# A nanobody against an Aeromicrobium DUF3052 protein

Target, a DUF3052 domain-containing protein from Aeromicrobium: MSTDVTNAEKLRISDGFVVWVIGTTVEETSLLDPMPEGAEMIETRDEEEPEPVDAAILFADERTQLADSFDEVLPQLGSIPVVWVAFPVHDDQIGEDAIQELVADYGWYAVESILLDDSFAALRIEQE

Starting nanobody (VHH): AVQLQASGGGFVQPGGSLRLSCAASGFTSDDIIFGWFRQAPGKEREFVSAITWLLGGTYYADSVKGRFTISRDNSKNTVYLQMNSLRAEDTATYYCAANEGYELYKPEGYDYWGQGTQVTVSS

Predicted structure:
């Protein structure tokens, strides 16, 4: 099969999507390039009057960072249709098992696992 | 095309153990997921466990957590299911399956299926 699918497409990002990115560096946000037409990333969301978003991506390179991010954003995640945790693939600080254990404590679970490129993978998570 | 051969089923008493093996060939992508499913007579096929090939992440149905362990041996292209503390309700035909997409749980998302191996747990 062709492998010309972009990372954004693998993450279910479509034209015009607003994508909330959490816990990122400049280098990590380039993983989403090229974005579909009209799609945009936001890094900050108002807790009291949150903008509607179509997807959230939590970037995590270690367990404590993921836990801190999840604690902060958890009240907002339940209304977001597509939620991912993105993580580096060649790093012993975080992996699929650790992410599963962490999100399970909050009542969330992994439903899909994908490779984005040689450096990153992502788990799609849903609330129980 | 991916081909899967499941083996290791048998008869065992409650509380016993079995180890299933799934020999795989024909895959070239590291972005492949292997799963174990089971089907008892008159029931629909249900998810048991899955493992991601490259990263080795493991996923389990609630009904088997703590009793079953999925693992892989990349050098032998083989996936295993160690089944401990077996119960009568674990009696089923067990199937190894794979997909080159991203599906962890739903049988509809698995593209390749092995022949079943029977596991029977009875006193």
């Amino acid at each position: 099969m062709s492998t010309d699918v972009t990372n954004a497409e693998k993450l279910r990002i479509s034209d015009g999507f607003v994508v909330w990115v959490i816990g990122t560096t400049v280098e990590e946000t380039s993983l989403l390039d090229p974005m579909p037409e009209g799609a945009e990333m936001i890094e900050t969301r108002d807790e009291e009057e949150p903008e509607p978003v179509d997807a959230a991506i939590l970037f995590a390179d270690e367990r404590t960072q993921l836990a801190d991010s999840f604690d902060e954003v958890l009240p907002q995640l339940g209304s977001i249709p597509v939620v991912w945790v993105a993580f580096p693939v060649h790093d012993d600080q975080i992996g699929e098992d650790a992410i599963q254990e962490l999100v399970a404590d909050y009542g969330w679970y992994a439903v899909e696992s994908i490779l984005l490129d040689d450096s990153f993978a992502a788990l799609r998570i849903e609330q129980e | 095309a991916v081909q899967l051969q499941a083996s290791g089923g048998g008869f065992v008493q409650p509380g016993g153990s079995l180890r299933l093996s799934c020999a795989a060939s024909g895959f070239t992508s590291d972005d492949i997921i292997f799963g174990w499913f089971r089907q008892a007579p008159g029931k629909e096929r249900e998810f048991v466990s899955a493992i991601t090939w490259l990263l080795g992440g493991t996923y389990y149905a609630d009904s088997v957590k703590g009793r079953f362990t999925i693992s892989r041996d990349n050098s032998k292209n083989t996936v295993y299911l160690q089944m401990n503390s077996l119960r009568a309700e674990d009696t089923a035909t067990y199937y190894c399956a794979a997909n080159e997409g991203y599906e962890l749980y739903k049988p509809e998302g698995y593209d390749y299926w092995g022949q079943g191996t029977q596991v029977t747990v009875s006193s």

Numbering runs sequentially along each chain and follows no antibody scheme. The binder's CDR2 loop meets target E96, D97 and Q100 on a helix, along with the nonpolar F87, V89 and L115. CDR3 lies along the target strand from A110 to I114, and CDR1 touches target L115. All structures and binding effects here are computed rather than measured, so they may be mistaken.

Each variant is compared with the incumbent, the best design so far.

## The helix and the strand edge

How does Y59R, in CDR2, affect binding?

Result: Very negatively, by prediction. Binder Y59 hydrogen-bonds to target E96 and rests against E96 and Q100. Arginine might seem a natural partner for glutamate, but the variant has no reliable bound position, suggesting that charge cannot replace the ring's fit.

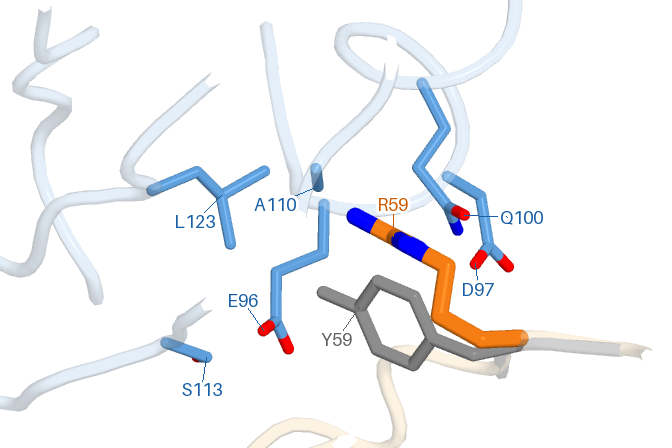
Y59R overlaid on the incumbent's pose, with the old side chain gray, the new one orange and target residues, including E96 and Q100, blue. Dashes in these pictures mark polar contacts in a single prediction; a bond that most other predictions lack is treated as absent in the text.

What is the expected outcome of L104Y, in CDR3, relative to the incumbent?

Result: Binding is likely much impaired. Binder L104 lies against target A110, V111, E112 and S113. With tyrosine, no convincing complex emerges, perhaps because the long, rigid ring cannot sit so close to the strand.

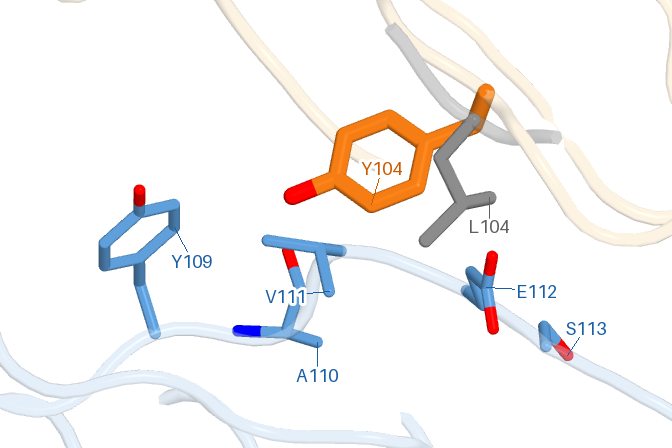
L104Y overlaid on the incumbent's pose, beside target Y109 to S113.

Is there any binding benefit from Y105W, next door?

Result: Yes, a predicted benefit, and this variant becomes the incumbent. Like tyrosine, W105 hydrogen-bonds to the backbone of target A110 and leans on V111. Its indole may cover that surface better while still supplying a donor. Elsewhere, binder D31 gains a hydrogen bond to the backbone of target L115.

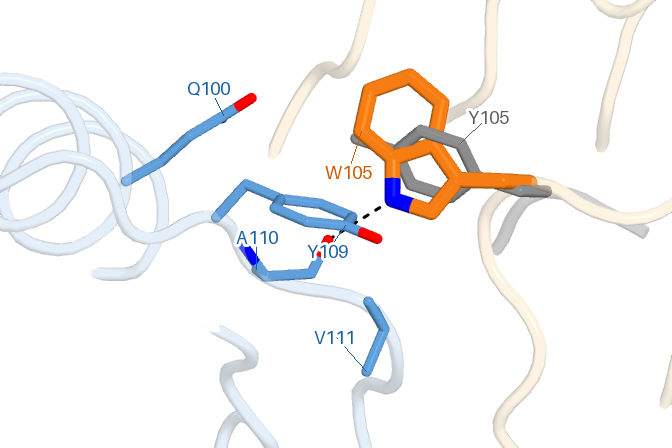
Y105W with target Y109, A110 and V111.

## The nonpolar patch around target L115

Does L55V, in CDR2, strengthen or weaken the complex?

Result: It weakens the modelled complex greatly. Binder L55 nestles among target F87, V89, E96 and L115, whereas the valine variant cannot be placed with confidence. Valine is shorter and branches nearer the backbone, so it probably cannot span this patch.

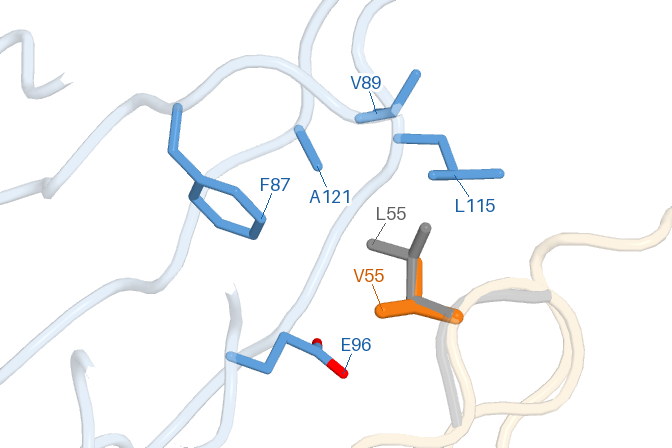
L55V overlaid on the incumbent's pose, among target F87, V89, E96 and L115.

True or false: D31F, in CDR1, makes the nanobody a weaker binder?

Result: True, predicted binding weakens. F31 touches target I114 as well as L115, but cannot make aspartate's hydrogen bond to the L115 backbone. Binder L55 also loses contact with target F87 and L115. The added nonpolar surface apparently fails to repay these losses.

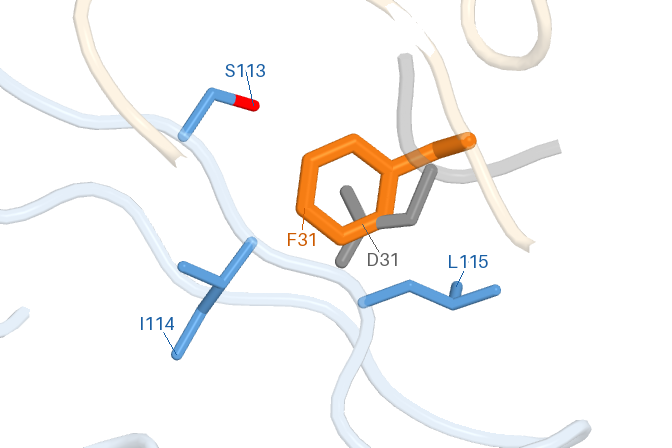
D31F with target S113, I114 and L115.

Could L55I cost the binder some of its grip?

Result: Yes, the predicted grip loosens sharply. I55 keeps target E96 and L115 but loses F87 and V89. Hydrogen bonds from binder D31 and L104 to the target backbone also disappear. Isoleucine matches leucine in size but branches early, like valine, so shape seems to matter beyond hydrophobicity.

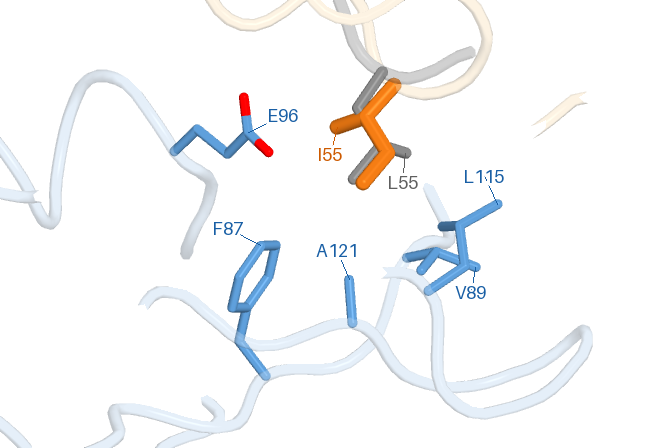
L55I with target F87, V89, E96 and L115.

## Backbone contacts along the strand and helix

What impact does L104F have on binding?

Result: A strongly negative one, most likely. In the incumbent, L104 lies along target A110 to S113 and shares a backbone hydrogen bond with V111. Phenylalanine leaves the binding mode unresolved, as tyrosine does, which points to aromatic bulk as the problem more than the hydroxyl.

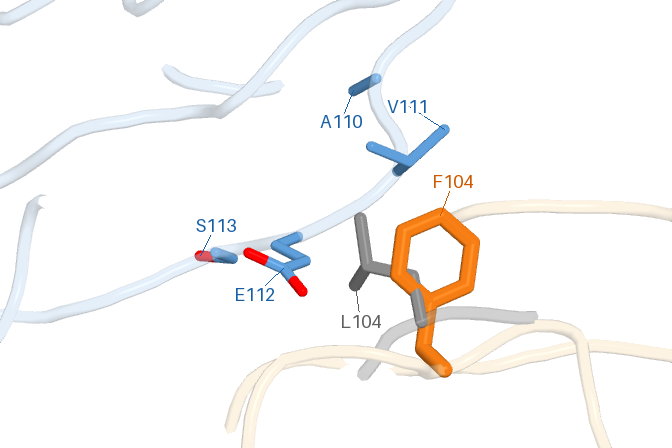
L104F overlaid on the incumbent's pose, beside target A110 to S113.

How is G57A, in CDR2, expected to compare with the incumbent?

Result: It likely binds far less well. The backbone of binder G57 hydrogen-bonds to target E96, and adding just a methyl group leaves no dependable pose. There may be no room for a side chain, or the loop may need backbone angles that favor glycine.

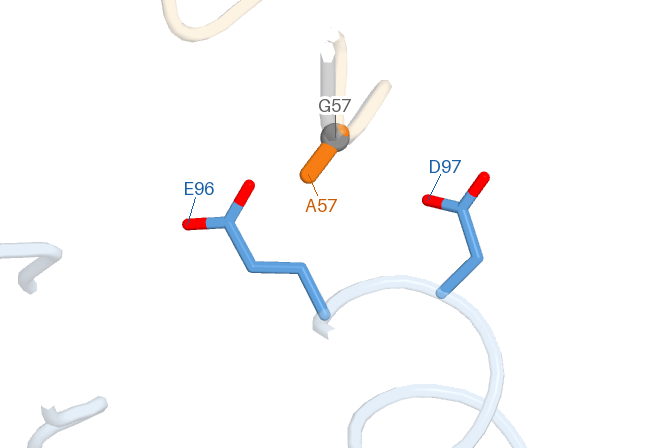
G57A overlaid on the incumbent's pose, near target E96 and D97.

Does binding gain anything from the neighboring mutation T58H?

Result: Yes, a gain is predicted, and H58 joins W105 in the incumbent. The backbone hydrogen bonds to target D97 and Q100 persist, and the histidine side chain adds its own to D97. A donor that reaches this carboxylate plausibly explains the improvement.

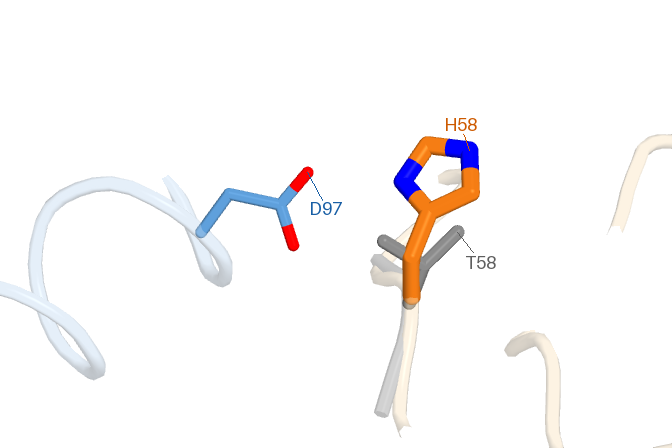
T58H with target D97.

## Where CDR1 and CDR2 meet the target

Is the complex stronger or weaker with D31N?

Result: Stronger, as computed, so N31 is carried forward. It keeps aspartate's contact with target L115 and the hydrogen bond to that residue's backbone. Binder Y102 meanwhile gains a hydrogen bond to the backbone of target K10 and contact with W84. A neutral amide may suit this acidic target better than a carboxylate.

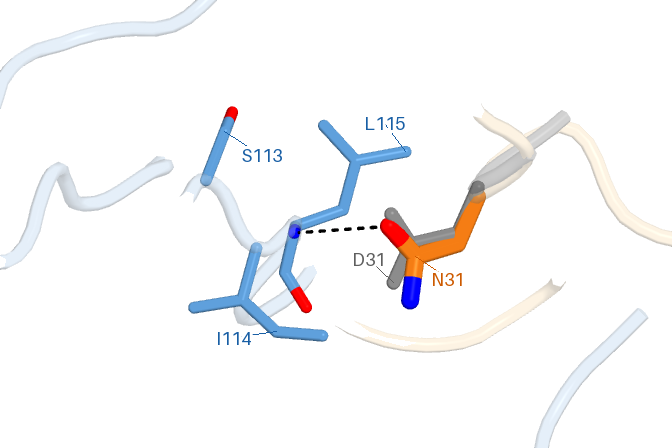
D31N with target S113, I114 and L115.

True or false: L54V, in CDR2, weakens binding?

Result: False, predicted binding strengthens, and the variant takes over as incumbent. V54 touches target L115 just as leucine does, while binder L55 trades target L115 for A121. The smaller residue may let its neighbor settle more favorably.

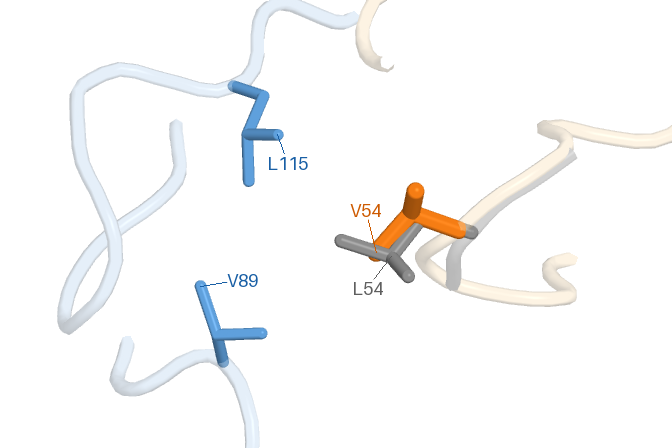
L54V with target V89 and L115.

Might G57K loosen the binder's hold?

Result: Yes, severely, in the prediction. Where glycine offers a backbone hydrogen bond to target E96, lysine yields no trustworthy complex, despite the acidic E96 and D97 nearby. As with alanine, limited space or loop geometry is the likely obstacle.

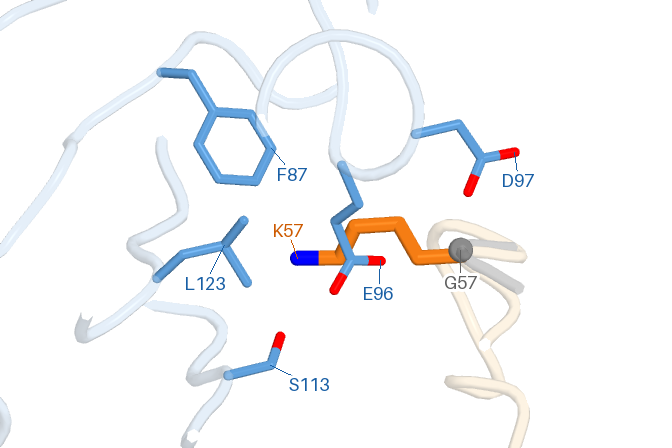
G57K overlaid on the incumbent's pose, near target F87, E96 and D97.

How would you describe the effect of the reversion N31D?

Result: Strongly negative, by prediction. Binder N31 now touches target I114 and L115 and hydrogen-bonds to the L115 backbone, but restoring aspartate leaves the pose uncertain. The contacts do not explain so large a drop. This variant differs from an earlier incumbent only by L54V, suggesting that binder positions 31 and 54 influence each other.

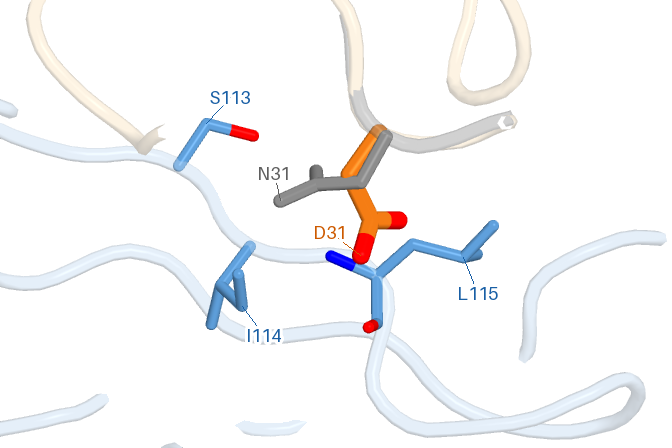
N31D overlaid on the incumbent's pose, beside target S113, I114 and L115.

Where is N31S expected to stand relative to the incumbent?

Result: Its binding is likely impaired. Serine keeps the hydrogen bond to the target L115 backbone but no longer rests on I114 or L115, probably because it is too short. Binder Y102 also loses its bond to target K10 and its contacts with R12 and W84. Contacts regained by binder L55 and L104 apparently do not compensate.

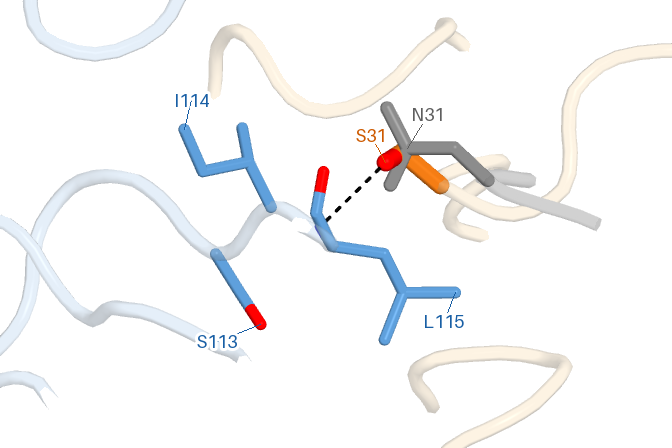
N31S with target S113, I114 and L115.

Does I33H, in CDR1, bring any binding benefit?

Result: Neither benefit nor harm is predicted, so I33 stays. Isoleucine only grazes target S113, whereas histidine presses against it and hydrogen-bonds to its backbone. The cost of stripping water from the polar ring may cancel that gain.

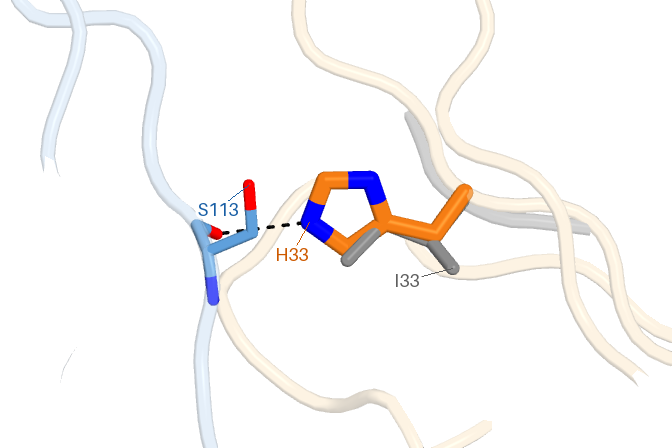
I33H with target S113.

Does H58Q strengthen or weaken the complex?

Result: It weakens the predicted complex, and H58 is retained. Q58 keeps the backbone hydrogen bond to target Q100 but loses the backbone and side-chain bonds to D97. Although binder L104 regains its backbone bond with target V111, the outcome supports D97 as a valuable partner.

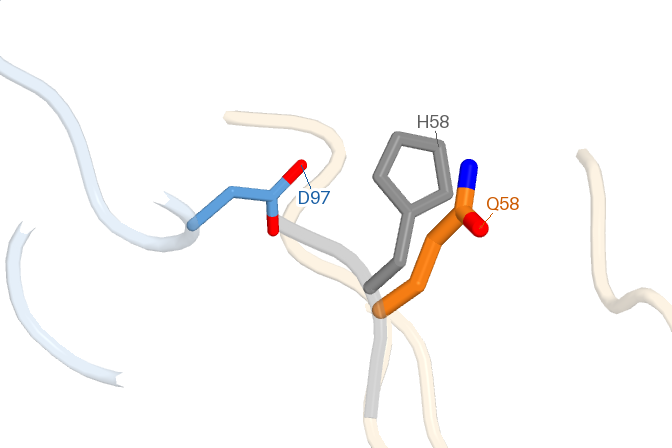
H58Q with target D97.

## What this target wants from a binder

The best design carries D31N/L54V/T58H/Y105W and is predicted to bind far better than the starting nanobody.

Its sequence: AVQLQASGGGFVQPGGSLRLSCAASGFTSDNIIFGWFRQAPGKEREFVSAITWVLGGHYYADSVKGRFTISRDNSKNTVYLQMNSLRAEDTATYYCAANEGYELWKPEGYDYWGQGTQVTVSS

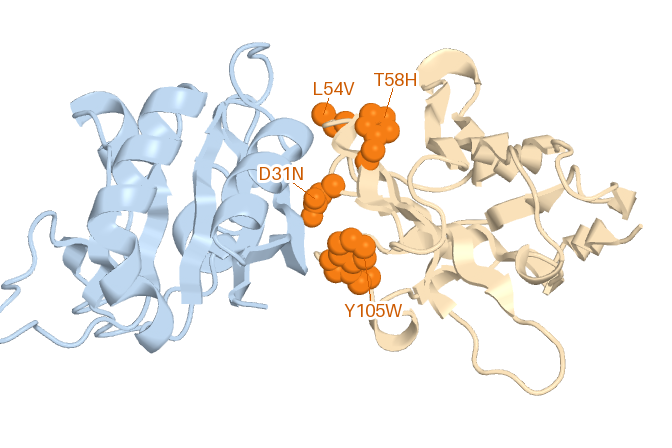
The whole final complex, with the target pale blue, the binder pale orange and the D31N/L54V/T58H/Y105W side chains as orange spheres.

At the target helix, the predictions favor a hydrogen-bond network: binder T52, G57 and Y59 engage E96, while H58 engages D97 and Q100. On the nonpolar patch, they favor leucine at binder position 55, reaching target F87 and V89, with the smaller valine at 54.

Along the target strand, they favor a neutral amide at binder position 31, leucine at 104 and tryptophan, a broad ring with a donor, at 105. Binder Y102 pairs with the backbone of target S113 and makes wide contact nearby, though neither it nor T52 is tested by mutation.

The predictions argue against side chains at binder position 57, early branching at 55, aromatic rings at 104 and a return to aspartate at 31 once V54 is present. They also disfavor trading G57 or Y59 for a positive charge, even beside the target's acidic residues.